# Nanobody variants against a LytTR family transcriptional regulator

Target, a LytTR family transcriptional regulator from the Terrabacteria group (possibly one domain of it): MNDIIILSKSGRFISVKTINGEYILSDPLYQVEQKLNPTWFVKISQSEIVNLKYVKKWSFEGGGTIKIELINGIKSYTSRRYTKAIREILKGGKPLK

Starting nanobody: EVQLVESGGGLVQPGGSLRLSCAASGYSVSDYPMGWYRQAPGKGREFVAAIGLAGITRYADSVKGRFTISRDNSKNTVYLQMNSLRAEDTAVYYCAADGVTGTGPSYWGQGTQVTVSS

The two are predicted to dock like this:
Amino acid sequence: MNDIIILSKSGRFISVKTINGEYILSDPLYQVEQKLNPTWFVKISQSEIVNLKYVKKWSFEGGGTIKIELINGIKSYTSRRYTKAIREILKGGKPLK
Amino acid sequence: EVQLVESGGGLVQPGGSLRLSCAASGYSVSDYPMGWYRQAPGKGREFVAAIGLAGITRYADSVKGRFTISRDNSKNTVYLQMNSLRAEDTAVYYCAADGVTGTGPSYWGQGTQVTVSS
């Protein structure tokens, strides 16, 4: 499903924010990840997967993390473990500044 | 009416280059994710390259380092620069645009043939 903006683990459930609304899934995040298009969906932390096509801009934060701003006012941050991989992906595009 | 029109395809020798263009009308290329897909005879349509709202680019592994997607908002056009072409790149190339409905690409062009042969 290509309209997903972000998936976030919350306790036992996954919050899925889409263009058309928000959904709750009970599946493990790794199982949901396997069904997503890897071209656009990437993990930014152990608990969050973002759809890169809906990123509006990003900025590098203190402490070695990246703030990611998505459509619909959604904001999230990479964890330190994932920041290097996300930085490499972002080098392929231009920030909007 | 939303239209996507591809051009720039043709016959080229291995190692050669082509630049494909996708001119859009009826909507702005800067407002939605855009992509290139291709279909070889007897095969399904496969992803080639895409550009997101922030200009983040993604590529299929088979074309990384050889193909470059770009966007010129003033001409409402998306490009695919194809270098170091190989026989396996032979296909009809399609431009696609995502709509806001969330079902993936909502608009497709008619396609342009790229043939890589000696």

The site combines a hydrophobic patch (Trp40, Leu52, Val55, Trp58, Ile89, Leu90) with loops carrying Thr39, Lys53, Tyr54 and Lys94. The starting nanobody meets it mainly through CDR2, with Asp98 of CDR3 forming a salt bridge to target Lys53.

All structures and binding effects here come from computation rather than measurement. Numbering is sequential along each chain, not by an antibody scheme. Every swap is in the binder, and each variant is compared with the current lead, initially the starting nanobody.

## 1. Threonine 57 to lysine

Honestly, the Lys57 mutant looks like a wash in the prediction. Thr57, in CDR2, hydrogen-bonds to the backbone of target Gly92, whereas lysine only brushes Gly92 and Gly93. That bond appears dispensable, and the lead stays as it is.

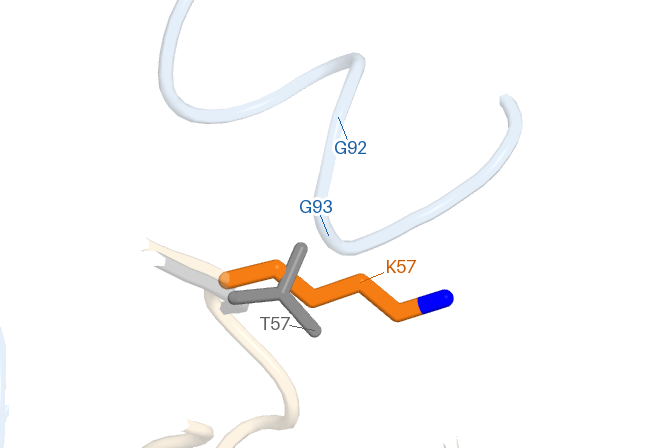
Threonine 57 to lysine near target Gly92 and Gly93, with the old side chain gray, the new one orange and target residues blue. Only one of the repeated predictions is pictured each time, with dashes for its possible hydrogen bonds; the text goes by what most predictions agree on, which may be fewer bonds.

## 2. Threonine 101 to asparagine

Asn101 on the target: a probable wash, as modelled. This CDR3 position grazes target Asp3 as threonine, and both Asp3 and Ile19 as asparagine. Exchanging small polar residues at the rim seems to matter little, and the swap is not kept.

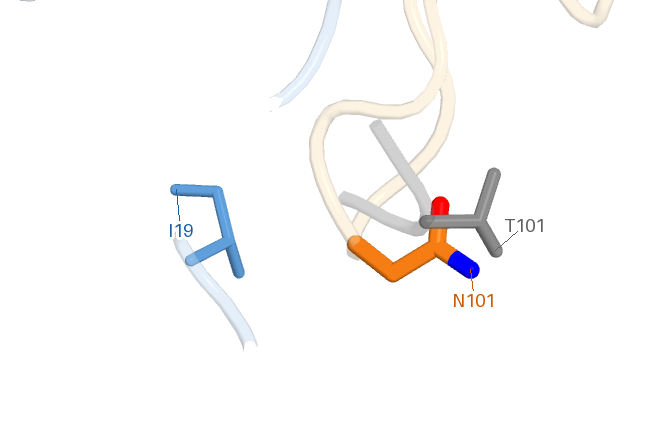
Threonine 101 to asparagine, with target Ile19.

## 3. Isoleucine 51 to valine, alanine 54 to tryptophan, aspartate 98 to tryptophan

With these swaps, predicted binding comes out far weaker than for the current lead. In the lead, Ile51 skims target Trp40, Ala54 lies against Val55 and Lys56, and Asp98 pairs with Lys53. The variant has no reliable placement and is dropped. Crowding at 54 and the loss of charge at 98 are both plausible causes.

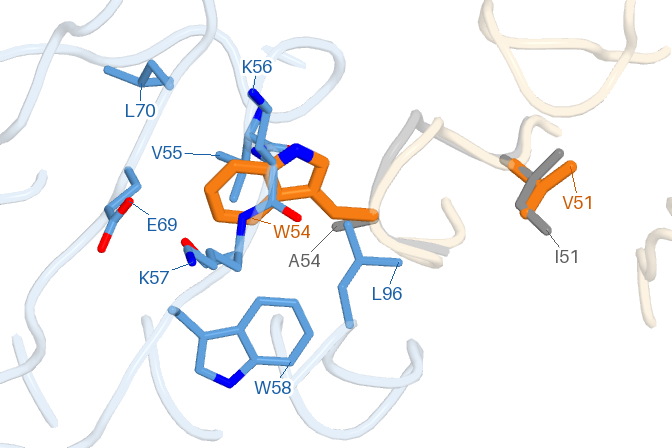
Alanine 54 to tryptophan and isoleucine 51 to valine, laid onto the earlier pose, with target Val55, Lys56, Trp58 and Leu96.

## 4. Isoleucine 51 to histidine, glycine 52 to proline, arginine 58 to lysine

This variant's predicted affinity for the target falls sharply, and it is dropped. Ile51 and Gly52 make only light contact, but Arg58 hydrogen-bonds to the backbone of target Thr39 and rests against Thr39, Trp40, Leu52 and Ile89. Lysine keeps the charge without the flat guanidinium group, and proline may distort CDR2. No dependable pose emerges, and the swaps' effects cannot be separated.

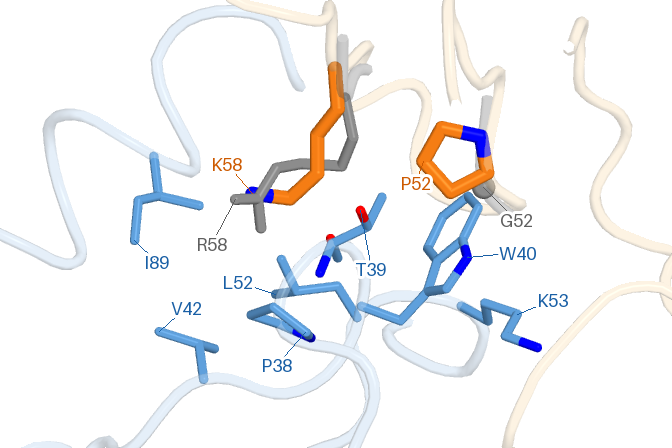
Arginine 58 to lysine and glycine 52 to proline, with target Thr39, Trp40, Leu52 and Ile89.

## 5. Alanine 54 to glutamate

The Glu54 mutant looks like a step backward in the model. Ala54 sits against target Val55 and Lys56, sharing a backbone hydrogen bond with Val55. Glutamate leaves the pose uncertain despite the nearby lysines, perhaps because so close an approach allows little room. The lead is unchanged.

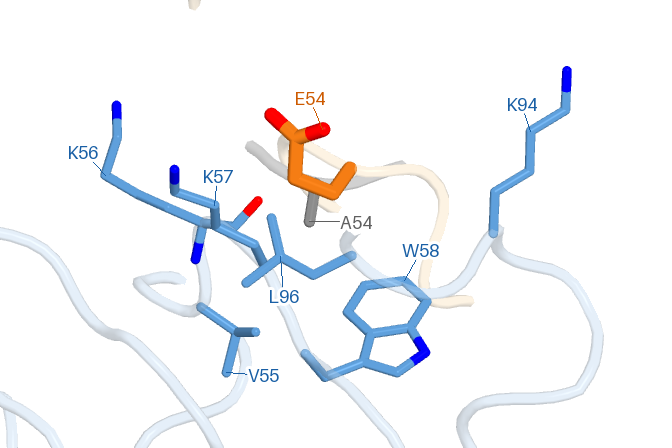
Alanine 54 to glutamate, with target Val55, Lys56 and Lys94.

## 6. Alanine 54 to threonine, threonine 57 to glutamate, glycine 104 to tyrosine

These swaps on the target: a probable impairment of predicted binding. They put a branched residue at the close-fitting position 54, replace the threonine that bonds to target Gly92, and enlarge a CDR3 residue with no steady contact. The model cannot place the variant with confidence, so no single cause is identifiable. None is kept.

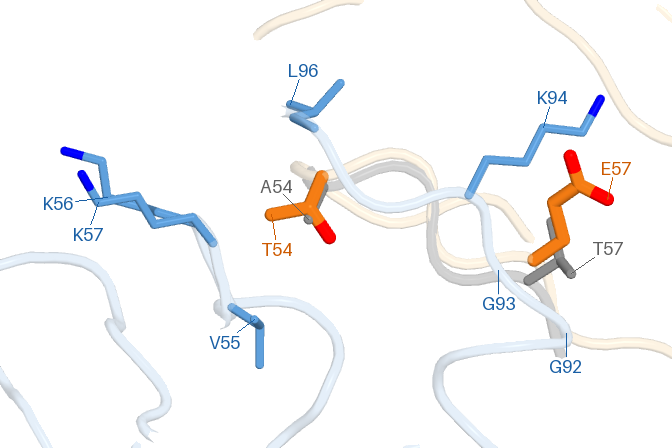
Alanine 54 to threonine and threonine 57 to glutamate, with target Val55, Lys56 and Gly92.

## 7. Threonine 57 to isoleucine, arginine 58 to leucine, glycine 104 to aspartate

With this combination, computed binding comes out weaker than for the current lead, which stays. Neither isoleucine nor leucine can make the side-chain hydrogen bonds available to the old residues, which bond to target Gly92 and Thr39. Since variant 1 tolerates losing Thr57 and Gly104 makes no steady contact, Arg58 is the likeliest suspect, though there is no trustworthy pose to check.

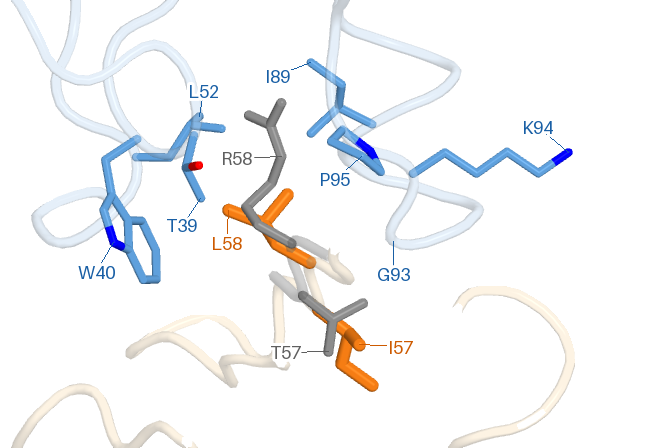
Arginine 58 to leucine and threonine 57 to isoleucine, with target Thr39, Trp40, Leu52 and Ile89.

## 8. Alanine 54 to isoleucine

The Ile54 variant's modelled affinity decreases. Alanine's fit against target Val55 and Lys56 gives way to an unsettled pose, and the swap is dropped. A hydrophobic replacement fails like the charged one, suggesting that size is the problem.

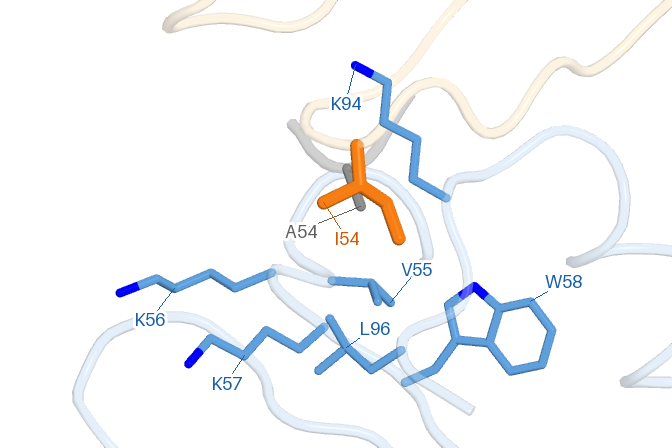
Alanine 54 to isoleucine, with target Val55, Lys56 and Trp58.

## 9. Isoleucine 51 to methionine, glycine 55 to tyrosine, isoleucine 56 to asparagine

Honestly, this mutant looks like a large step backward in the prediction. Ile51 and Gly55 barely reach the target, while Ile56 nestles among its Val55, Trp58 and Leu90. Polar asparagine would suit that greasy patch poorly, but the variant has no firm pose and the other swaps may contribute. It is discarded.

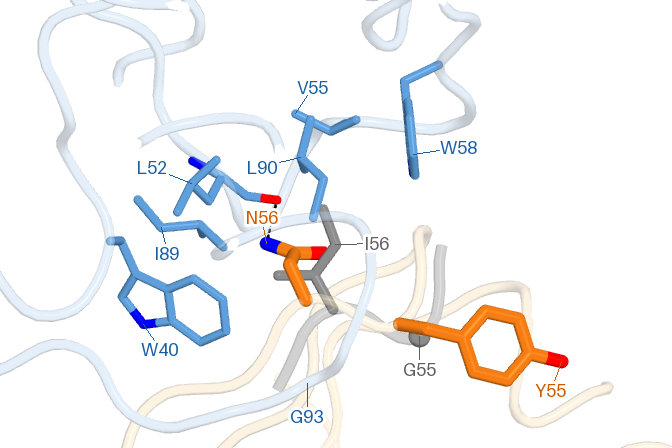
Isoleucine 56 to asparagine and glycine 55 to tyrosine, with target Val55, Trp58, Leu90 and Gly93.

## 10. Valine 29 to isoleucine, glycine 52 to serine, threonine 103 to isoleucine

This trio on the target: a probable large improvement, as computed. Gly52 only brushes target Trp40 and Lys53, whereas Ser52 sits firmly against Trp40. Position 29 in CDR1 has no steady contact before or after, and position 103 loses a faint one with target Asn2.

CDR2 seems to resettle: Leu53 leaves target Tyr54, and Ala54 gives up its contact with Lys56 and its bond to Val55. Serine is the obvious candidate for the gain, though this variant alone cannot establish that. All three swaps enter the new lead.

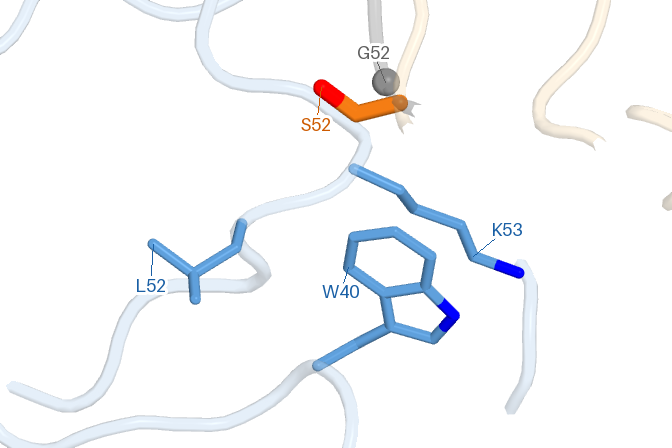
Glycine 52 to serine, with target Trp40, Leu52 and Lys53.

## 11. Glycine 55 to glutamate

With Glu55, predicted binding comes out stronger than for the current lead. Glycine merely skims target Gly92 and Gly93, while glutamate lies along Lys94 and forms a salt bridge with it. The added surface, the charge or both could account for the gain. This becomes the lead.

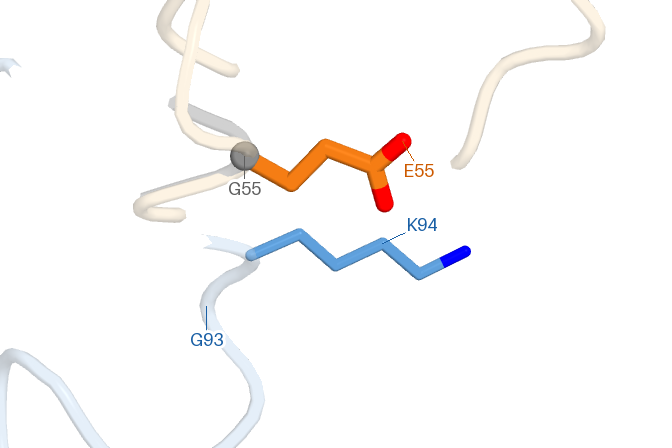
Glycine 55 to glutamate, with target Gly93 and Lys94.

## 12. Leucine 53 to glutamate, arginine 58 to leucine, aspartate 98 to tyrosine

This variant's expected affinity drops steeply. In the lead, Leu53 leans on target Leu96, Arg58 bonds to the backbones of Pro38 and Thr39, and Asp98 pairs with Lys53. Changing the chemistry of all three leaves no convincing pose and no way to apportion the loss. The lead stands.

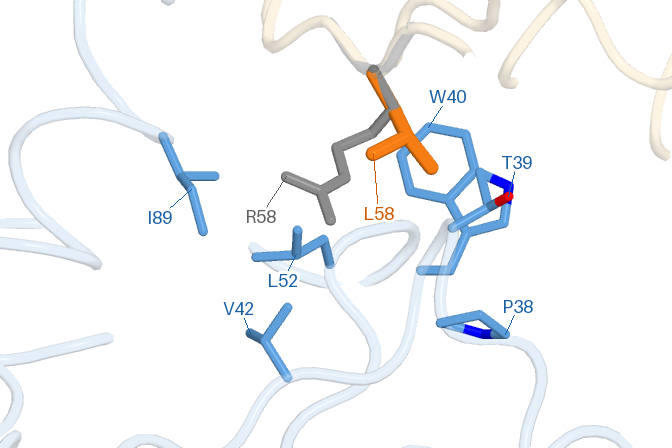
Arginine 58 to leucine, laid onto the earlier pose, with target Pro38, Thr39, Trp40 and Leu52.

## 13. Glutamate 55 to tryptophan

The Trp55 mutant looks like a wash in the model. It gives up the salt bridge with target Lys94 but lies against both Gly93 and Lys94. Covering this loop therefore seems to serve as well as pairing with its charge. Glu55 stays.

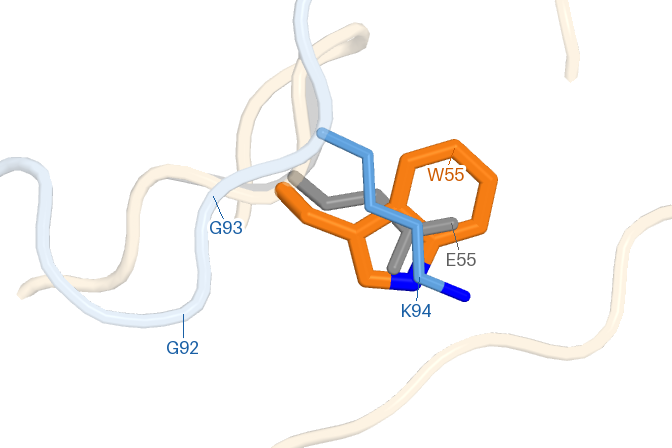
Glutamate 55 to tryptophan, with target Gly92, Gly93 and Lys94.

## 14. Serine 52 to glycine

Gly52 on the target: a probable severe impairment, by prediction. Close contact with target Trp40 fades to a graze. Binder Ala54 and Ile56 also lose target Trp58, and Gly102 loses a backbone hydrogen bond to target Lys53. This reversal isolates serine's contribution and supports a major role for it in variant 10. Ser52 stays.

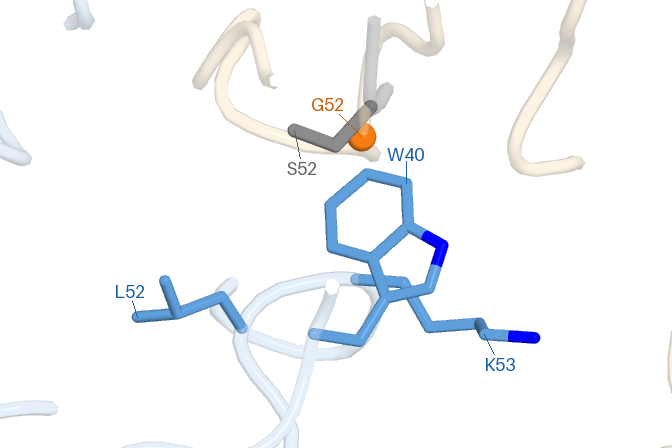
Serine 52 to glycine, with target Trp40, Leu52 and Lys53.

## 15. Serine 52 to leucine

With leucine here, modelled binding comes out far weaker than for the current lead. Serine rests on target Trp40, while leucine also reaches target Leu52 and Lys53, and framework Phe47 gains contact with Trp40. Yet the same Trp58 contacts and Gly102 bond disappear as with glycine. Serine, which is retained, may be just the size to seat CDR2.

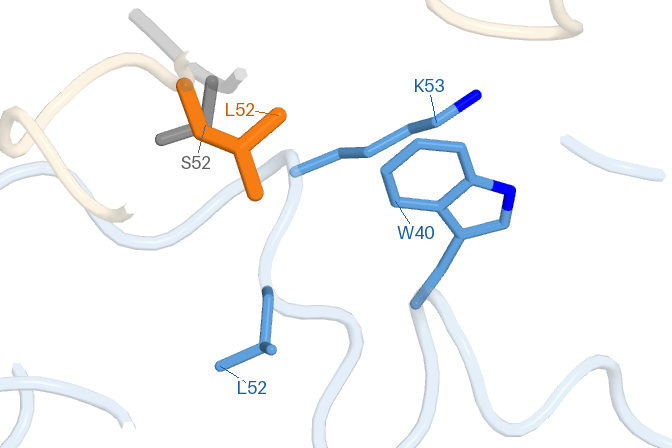
Serine 52 to leucine, with target Trp40, Leu52 and Lys53.

## 16. Leucine 53 to alanine, threonine 57 to lysine, valine 100 to histidine

This variant's predicted affinity increases. His100 in CDR3 settles against target Tyr54, where valine made no steady contact. Ala53 keeps only a trace of leucine's contact with target Leu96, and position 57 has no steady partner either way.

Elsewhere, binder Pro33 gains target Trp40, and Asp98 presses against Lys53 but also nears the like-charged Asp3. Gly102 loses its bond to Lys53. The ring contact with Tyr54 is a plausible source of the gain, but it is not isolated. All three swaps are kept.

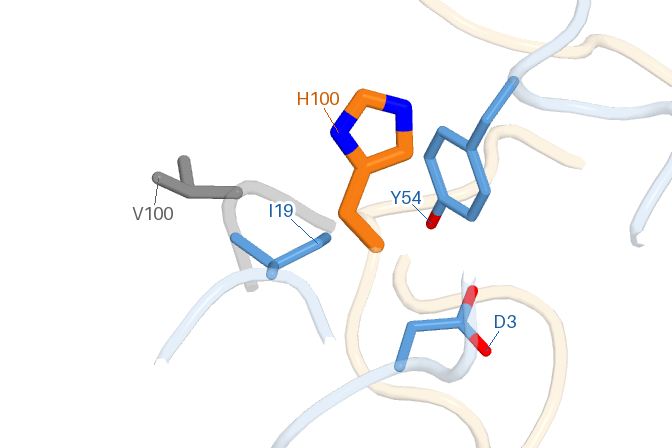
Valine 100 to histidine, with the old binder laid onto the new pose, near target Asp3, Ile19 and Tyr54.

## The final design

Variant 16 is the best overall, with a confidently modelled interface and predicted binding far stronger than at the start. It carries Ile29, Ser52, Ala53, Glu55, Lys57, His100 and Ile103.

Final nanobody: EVQLVESGGGLVQPGGSLRLSCAASGYSISDYPMGWYRQAPGKGREFVAAISAAEIKRYADSVKGRFTISRDNSKNTVYLQMNSLRAEDTAVYYCAADGHTGIGPSYWGQGTQVTVSS

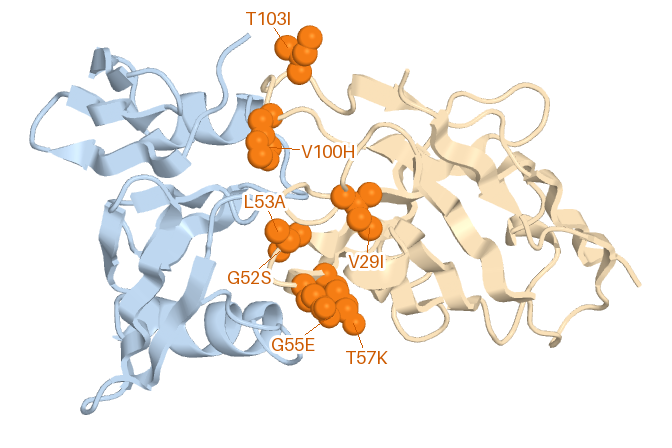
The final complex, with the target pale blue, the binder pale orange and side chains that differ from the start as orange spheres.

## What this target wants

The predictions favor a binder that covers the hydrophobic patch with a closely fitted CDR2. The clearest preference is serine at 52, against target Trp40 alongside binder Pro33 and Ala50. Position 54 favors alanine, which ends up against target Trp58 and Leu96 with a backbone bond to Lys94. Position 55 favors a side chain that reaches target Lys94, with glutamate and tryptophan about equal.

The models also support keeping hydrophobic Ile56 in the patch, Arg58 bonded to the target's Pro38 and Thr39 backbone, Asp98 paired with target Lys53, and a ring at 100 against target Tyr54. These positions change only in combinations, so their individual worth is less certain. Positions 57 and 101 tolerate the single swaps tried.

The predictions argue against glycine or leucine at 52, larger residues at 54, and combinations that replace Ile56, Arg58 or Asp98.